The target is a winged helix-turn-helix transcriptional regulator from Streptomyces asoensis, and what we have may be one domain of it. Proteins of this family typically bind DNA.

Target sequence: MPGTRPALAQALREGPRRRRELRTAIGGISDKVLTEALRRLLASGLLERRAHPEVPPRVEYALTGLGRSLVEGPMAVLGRWAVEHGDELLEAQERAQERAHEREQERARERDQGRQQGRAGKAR

The starting design is a helical minibinder of 88 residues.

Starting binder sequence: SAAGLLYLDLVASASLEPEDLVGLAQTERLMVNGSGSRREKRPAIRVAVRAYRDDNLSVDDIVSLFRAMGIDVSREEVREAREEVRRE

Computed backbone of the complex, before any changes:
Amino acid sequence: MPGTRPALAQALREGPRRRRELRTAIGGISDKVLTEALRRLLASGLLERRAHPEVPPRVEYALTGLGRSLVEGPMAVLGRWAVEHGDELLEAQERAQERAHEREQERARERDQGRQQGRAGKAR
Amino acid sequence: SAAGLLYLDLVASASLEPEDLVGLAQTERLMVNGSGSRREKRPAIRVAVRAYRDDNLSVDDIVSLFRAMGIDVSREEVREAREEVRRE
Repeated sequence: MPGTRPALAQALREGPRRRRELRTAIGGISDKVLTEALRRLLASGLLERRAHPEVPPRVEYALTGLGRSLVEGPMAVLGRWAVEHGDELLEAQERAQERAHEREQERARERDQGRQQGRAGKAR
Repeated sequence: SAAGLLYLDLVASASLEPEDLVGLAQTERLMVNGSGSRREKRPAIRVAVRAYRDDNLSVDDIVSLFRAMGIDVSREEVREAREEVRRE
């Protein structure tokens, strides 16, 4: 169906998650990767910790308003664009890499030609 | 899901350079499709290598990240992308 939202935006709208729930759902994720991701998202204000006054306290992670705005705005747009233009993007990137390689080969030939001219002058 | 959280972190950590935007686009496309060729996976892996350069991640850490996002990558694919980025 056209206009299907990216899975990312849909998943993050499901509400707060405990760290244990995140780790279980991910399965096999390195603890280092998860810990650093949570730290960065908290530090940037995209995620917040919600502590509930229970015994023991229950801690959950949820998107902030800013985090939700990023997911629903630019990330959703990027996702739709990526689904529509993915093959075209790969092709464009490959052509740009080919042109960069050709320019490097041309520069190498120019250096060799300059060295040949210098060698010819020295040999005389 | 937790996959979304990890992709959000990648988006927030990546640069806005054109190659990184292409890599993010391919990552999301791979998450939606659930599969992809080596050619399709390469830009996605490269953006993660660059974004998390300072995290000192192992090859297995990066594999686990992609699997958590629903993208099956091999250790060899990750190793190759890391070497490519290092040469730049």

Here is how it sits. Helix 1 of the binder lays L5, L6, Y7 and L8 over greasy target residues such as L22, I26, L41 and M75, while its D9 pairs with the target's R40. Helix 2 runs along the target from L78 to Q93, with R29 making a salt bridge to D87. In helix 3, R39 pairs with E94 and Y52 rests on R40. The loop at 55 to 57 meets K32, and helix 4 covers I29, S30 and V33.

Keep in mind that both the structures and the shifts in binding come from a computational model scoring predicted interfaces; nothing here is measured. Each design below is built on the working design, meaning the best one so far.

## Design 1: E19Q and R29E

Both mutations are in helix 2 of the binder. E19 only grazes the target's Q93, whereas R29 lies against G86 and forms a salt bridge with D87. Grafting E19Q and R29E onto the working design is predicted to loosen its grip on the target. Q19 finds no steady partner, and E29 has only light contact with A82 and V83. Binder residue Q26 also loses its hydrogen bond to the backbone of G86. A likely reason is charge: R29E gives up an attraction to D87 and puts a negative group in its place. The working design stays as it was.

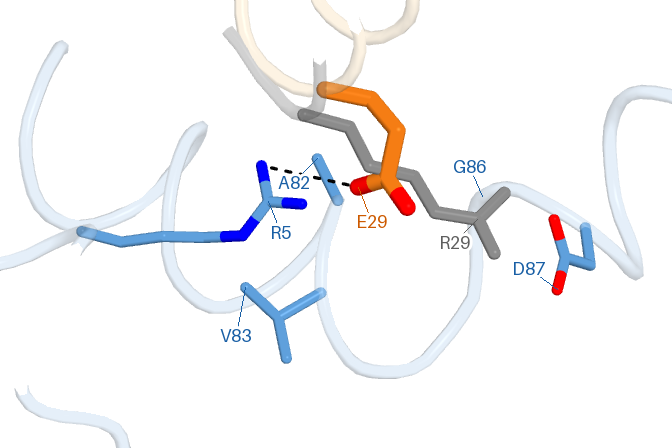
Close-up of R29E, with the old side chain in gray, the new one in orange and the target's R5, A82, V83, G86 and D87 in blue. Only one of the repeated predictions is pictured each time, with dashes for its possible hydrogen bonds; the text counts only contacts that most of the models share.

## Design 2: V11F, A25V and D55S

V11, in helix 1, touches the target's M75. A25, in helix 2, touches A82. D55, in the loop before helix 4, has a salt bridge with R40 and a backbone hydrogen bond to K32, but its acid also sits close to the target's E36. Against the target, the V11F, A25V, D55S form is predicted to perform better than the working design. F11 now reaches L70, P74, M75 and L78, V25 reaches L78, W81, A82 and L89, and S55 hydrogen-bonds to E36. Larger greasy side chains on a greasy surface probably help, as may losing the like charge near E36, though the three can't be separated. All three are carried forward.

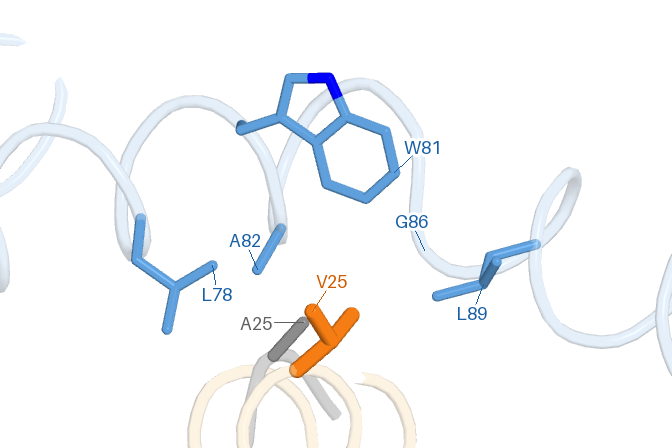
Close-up of A25V beside the target's L78, W81, A82, G86 and L89.

## Design 3: N56Q and L65Y

N56 sits in the same loop and hydrogen-bonds to K32 through its own backbone. L65, in helix 4, rests on the target's V33. Given N56Q and L65Y, binding of this binder to the target is expected to drop. Yet Q56 keeps the backbone hydrogen bond and Y65 still covers V33. The one listed loss is elsewhere, where binder residue D9 no longer lies against R40. These contacts don't really explain the result. Neither mutation is kept.

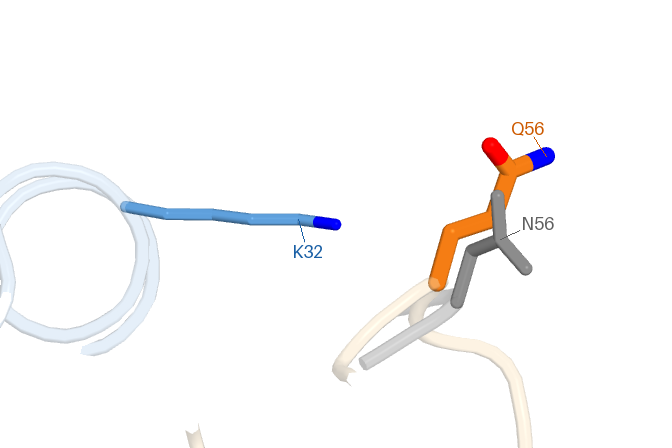
Close-up of N56Q beside the target's K32.

## Design 4: L8E, L21K and D61E

L8 is in the middle of helix 1, buried against the target's L41, L46, V71 and M75. L21, in helix 2, has a glancing contact with L78. D61, in helix 4, hydrogen-bonds to S30 and touches V33. Judged against the working design, L8E, L21K and D61E together confer strongly diminished binding in the prediction. The model can't place this variant reliably, so there are no new contacts to read. Putting a charge where L8 meets greasy residues is a plausible cause, but the set doesn't isolate it. The working design is unchanged.

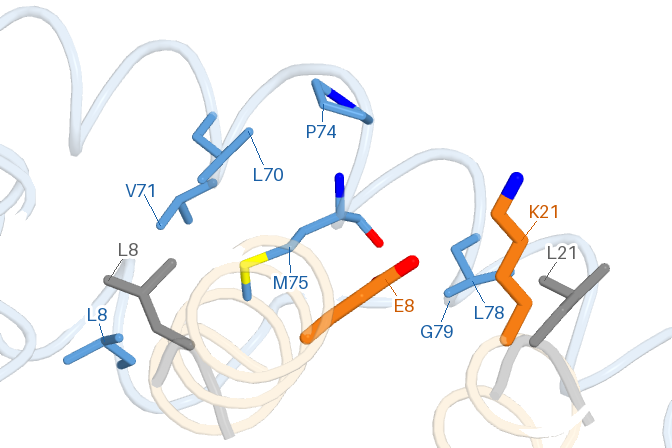
Close-up of L8E and L21K, the variant laid onto the earlier design's pose, with the target's L8, L70, V71, P74, M75, L78 and G79.

## Design 5: L8F and A68V

This one returns to L8, with the same greasy neighbours, and adds A68, a small helix 4 residue that rests on the target's I29. After L8F and A68V, the predicted affinity for the target is lower. That may look odd, because F8 keeps all of L8's contacts and adds L63, G67 and L70, while V68 adds I26. The losses are further away: R39 lets go of E94's side in part, S64 loses its hydrogen bond to the backbone of S30, and L65 leaves V33. Perhaps the extra bulk shifts the binder slightly. Both mutations are dropped.

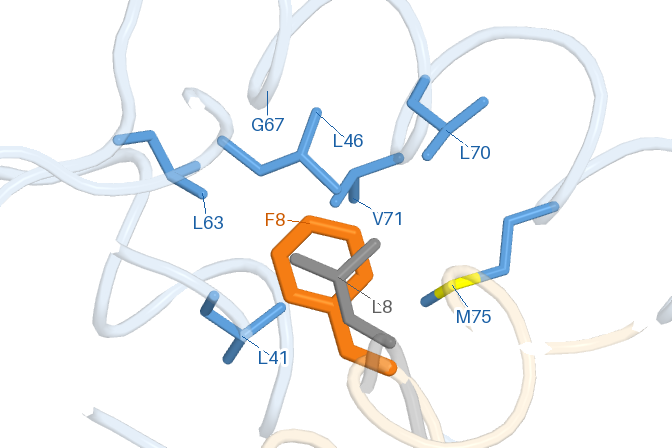
Close-up of L8F among the target's L41, L46, L63, G67, L70, V71 and M75.

## Design 6: E28F and S64Q

E28, in helix 2, lies against the target's G79 and A82. S64, in helix 4, touches I29 and hydrogen-bonds to the backbone of S30. Next to the working design, the E28F, S64Q variant is predicted to bind the target better. F28 holds G79 and A82 and adds V83, while Q64 hydrogen-bonds to S30 but leaves I29. Nearby, binder residue D61 trades its hydrogen bond to S30 for a salt bridge with K32. An uncharged aromatic ring probably suits the nonpolar patch at 28 better than an acid does, though S64Q may share the credit. Both are carried forward.

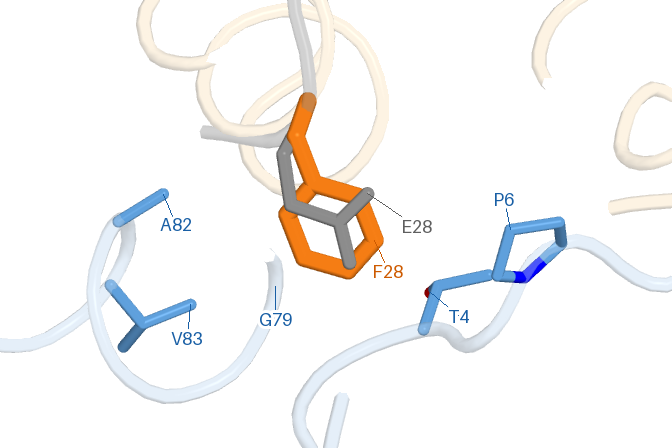
Close-up of E28F beside the target's T4, P6, G79, A82 and V83.

## Design 7: F11W, R39Q and Y52F

F11 now lies over the target's L70, P74, M75 and L78. R39, in helix 3, touches L90 and has a salt bridge with E94. Y52, also in helix 3, contacts E36 and R40. Grafting F11W, R39Q and Y52F onto the working design is predicted to weaken its grip on the target. W11 loses L78, Q39 only brushes E94, and F52 loses E36. Q39 has no charge to pair with E94, which is a likely part of the cost, but the mutations come as a set. None is kept.

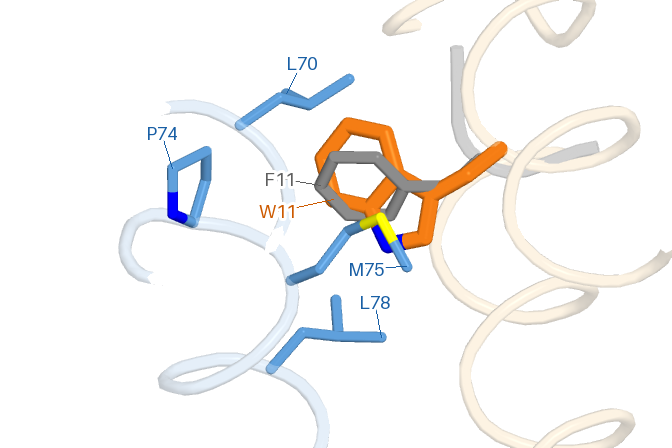
Close-up of F11W beside the target's L70, P74, M75 and L78.

## Design 8: A3W, F11W and A51W

F11W appears again in new company. A3, in helix 1, has no steady contact with the target, and A51, in helix 3, gives a backbone hydrogen bond to R40. Against the target, the A3W, F11W, A51W form is expected to perform far worse than the working design. The model finds no pose it trusts, so the new contacts can't be described. Two small alanines becoming tryptophans is a large increase in bulk, and a clash somewhere is a fair guess. The working design stands.

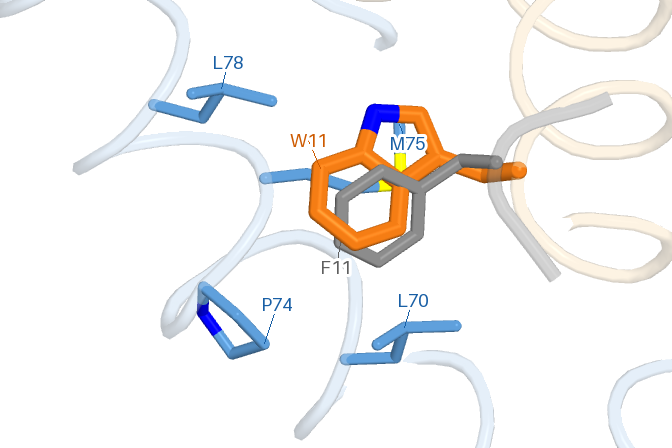
Close-up of F11W in this second combination, with the target's L70, P74, M75 and L78.

## Design 9: F11Y, S58Y and A68V

F11 has the same greasy neighbours as before. S58, in the loop, has slight contact with K32, and A68 rests on I29. Given F11Y, S58Y and A68V, predicted binding to the target drops. Y11 keeps every neighbour F11 had, and Y58 does no more with K32 than the serine did. V68 loses I29 and only skims S30. Tyrosine's hydroxyl may be a poor fit among the nonpolar residues around position 11, but the loss at 68 could matter as much. All three are dropped.

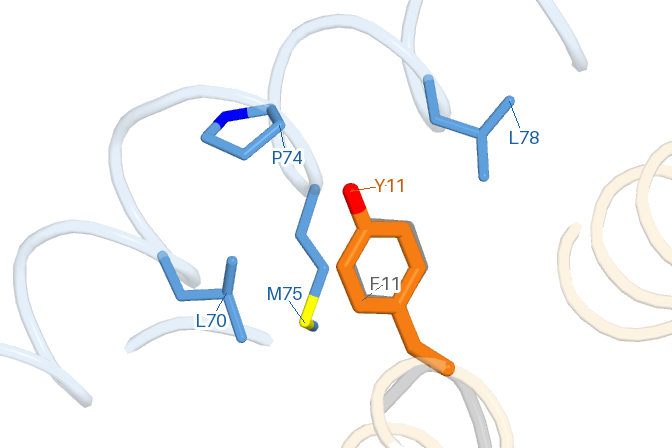
Close-up of F11Y beside the target's L70, P74, M75 and L78.

## Design 10: A3V, L24I and A68L

A3 is still without a steady partner, L24 in helix 2 rests on the target's L78, and A68 touches I29. Judged against the working design, A3V, L24I and A68L are predicted to confer diminished binding to the target. V3 lightly meets the target's L8 and I26, and L68 covers both I26 and I29, but I24 loses most of its hold on L78. Elsewhere, binder residue L6 leaves I29 and F11 leaves P74. Added bulk at 3 and 68 may disturb the neighbouring contacts. The working design is unchanged.

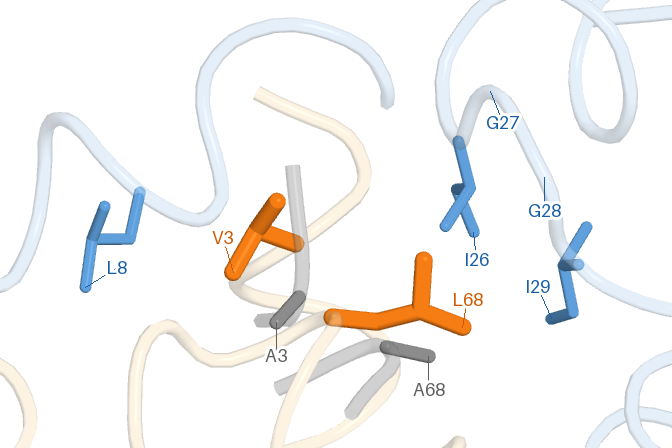
Close-up of A68L and A3V beside the target's L8, I26, G27, G28 and I29.

## Design 11: V25A, A51M and S55D

Two of these restore starting residues. V25 lies against the target's W81, A82 and L89, A51 gives its backbone hydrogen bond to R40, and S55 hydrogen-bonds to E36. After V25A, A51M and S55D, the affinity for the target is modelled as much lower. A25 keeps only A82, M51 has no steady contact, and D55 regains a salt bridge with R40 but leaves E36. The smaller side chain at 25 covers less of the greasy surface, which probably contributes. The mutations are not adopted.

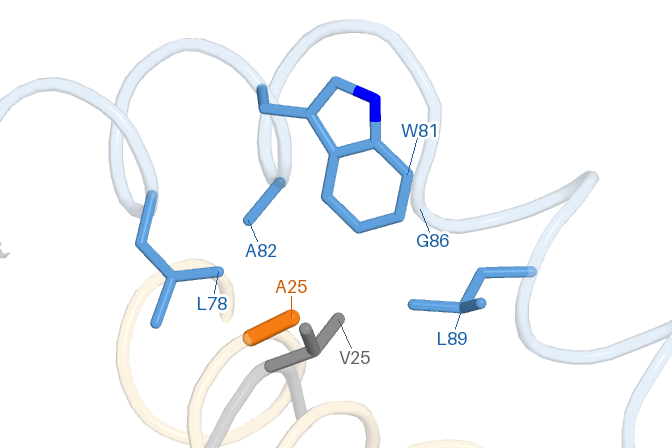
Close-up of V25A beside the target's L78, W81, A82, G86 and L89.

## Design 12: L8E and S13D

L8E is back, this time with S13D at the end of helix 1. L8 sits among L41, L46, L70, V71 and M75, and S13 hydrogen-bonds to R40. Next to the working design, the L8E, S13D variant is predicted to bind the target worse. E8 holds on to V71 and M75 only, while D13 gains a salt bridge with R40. The new salt bridge evidently doesn't make up the difference, and a charged side chain among greasy ones is the likely burden. Neither is kept.

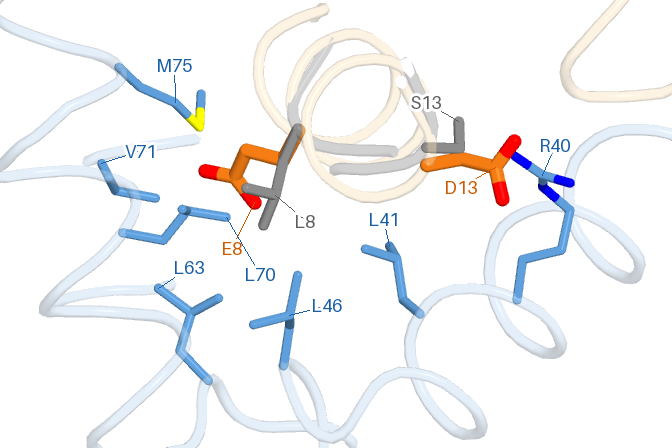
Close-up of L8E and S13D with the target's R40, L41, L46, L63, L70, V71 and M75.

## Design 13: L6A and Y7H

These neighbours are in helix 1: L6 rests on the target's I29 and Y7 on M75. Grafting L6A and Y7H onto the working design is predicted to loosen its grip on the target severely. A6 has no steady contact, while H7 stays on M75. S13 also loses its hydrogen bond to R40. Cutting leucine to alanine removes greasy surface facing I29, which likely hurts, though the histidine can't be cleared. The working design stays.

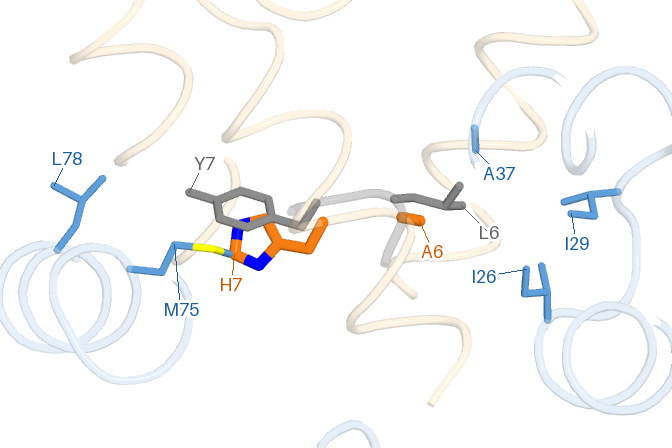
Close-up of Y7H and L6A beside the target's I26, I29, A37, M75 and L78.

## Design 14: L16A, Q26M and Q64S

L16, in the loop after helix 1, has no steady contact. Q26, in helix 2, hydrogen-bonds to the backbone of G86, and Q64 hydrogen-bonds to S30. Against the target, the L16A, Q26M, Q64S form is predicted to perform about on a par with the working design. M26 swaps its hydrogen bond for contact with G86 and L90. S64 returns to I29 and the backbone of S30, but D61 loses its salt bridge with K32. Gains and losses may simply offset. The set is not carried forward.

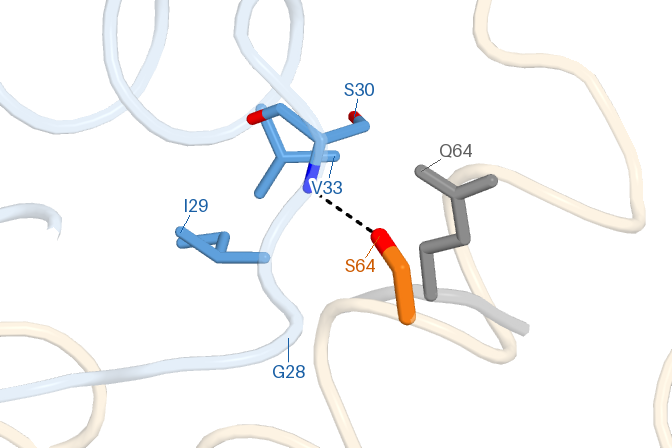
Close-up of Q64S beside the target's G28, I29, S30 and V33.

## Design 15: L5I and Q26M

Q26M gets another look, now with L5I. L5, in helix 1, touches the target's L41, and Q26 still has its hydrogen bond to the backbone of G86. Given L5I and Q26M, binding of this binder to the target is predicted to rise. I5 reaches L12, L41 and L47, and M26 lies on L89 and L90. Both gains are greasy contacts with leucines, which is probably what helps, but the pair doesn't show which mutation matters more. Both are carried forward.

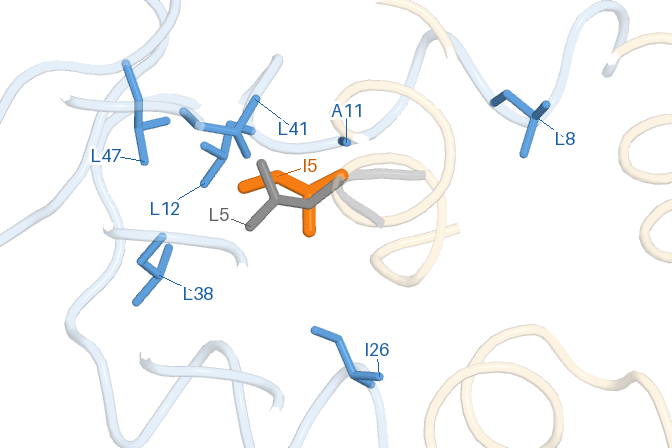
Close-up of L5I beside the target's L8, A11, L12, I26, L38, L41 and L47.

## Design 16: S1N, L6R and M31R

S1 joins the target's A7 backbone to backbone. L6 rests on I29, and M31, at the end of helix 2, touches the target's L8. Judged against the working design, S1N, L6R and M31R are expected to confer far poorer binding to the target. No dependable pose comes out, so the new contacts are unknown. Two arginines replacing greasy side chains that face greasy residues is the likely trouble. None is kept.

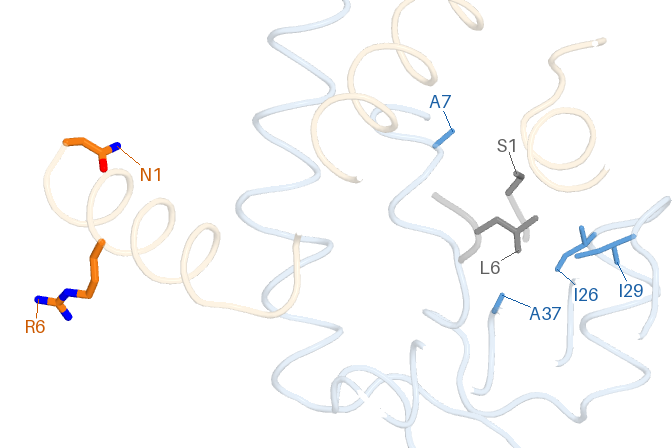
Close-up of L6R and S1N, the variant laid onto the earlier design's pose, with the target's A7, I26, I29 and A37.

## Design 17: Y7I, L8I and A12L

All three are in helix 1. Y7 touches the target's L8 and M75, L8 sits among L41, L46, V71 and M75, and A12 has faint contact with L46 and L70. After Y7I, L8I and A12L, the predicted affinity for the target is much lower. I7 loses the target's L8, I8 loses L46, and L12 takes up L46 instead. F11 also leaves P74. The side chains are still greasy, so shape and size are the likelier issue. The working design is unchanged.

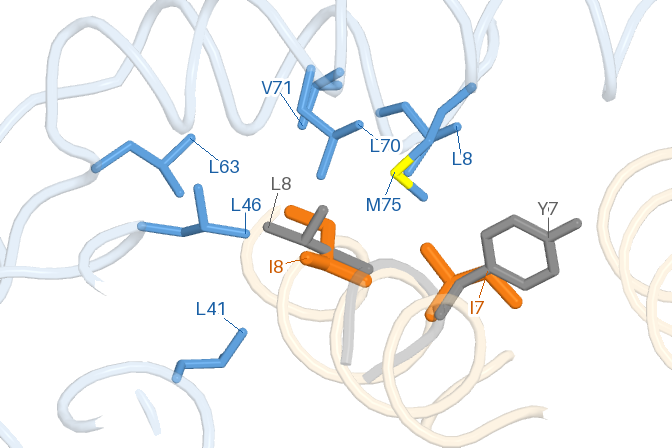
Close-up of L8I and Y7I with the target's L8, L41, L46, L63, L70, V71 and M75.

## Where it ends up

The best design overall is the one from L5I and Q26M, which also carries V11F, A25V, D55S, E28F and S64Q. It is predicted to bind far better than the starting design.

Final binder sequence: SAAGILYLDLFASASLEPEDLVGLVMTFRLMVNGSGSRREKRPAIRVAVRAYRDSNLSVDDIVQLFRAMGIDVSREEVREAREEVRRE

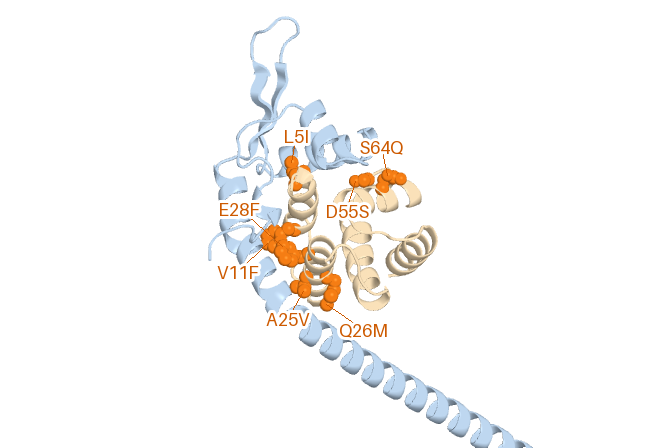
The whole final complex, with the target in pale blue, the binder in pale orange and the side chains that differ from the start as orange spheres.

## What this target wants from a binder

Every design here combines mutations, so read these lessons as what the predictions favor, not as proven single effects.

The core is helix 1 of the binder, set against the target's greasy residues from I26 and I29 through L41 to M75 and L78. Position 8 favors leucine: glutamate, phenylalanine and isoleucine all appear only in weaker sets. Position 6 also favors leucine, since alanine and arginine both come with large losses. Position 7 looks best as tyrosine, and position 11 as phenylalanine, with tryptophan and tyrosine no improvement. Isoleucine at 5 arrives with a gain.

Helix 2 wants greasy side chains facing L78 to L90: valine at 25, phenylalanine at 28 and, less certainly, methionine at 26, which is level in one set and better in another. Charge matters at the edges, where R29 faces D87 and R39 faces E94; keep both positive. At 55, serine beside E36 looks preferable to aspartate.

Avoid placing charges at 6 or 8, and be wary of bulk at 3, 51 and 68, where every larger residue tried sits in a weaker set. Finally, a new contact is not a guaranteed gain: L8F and S13D both add some, and their designs are still predicted to bind worse.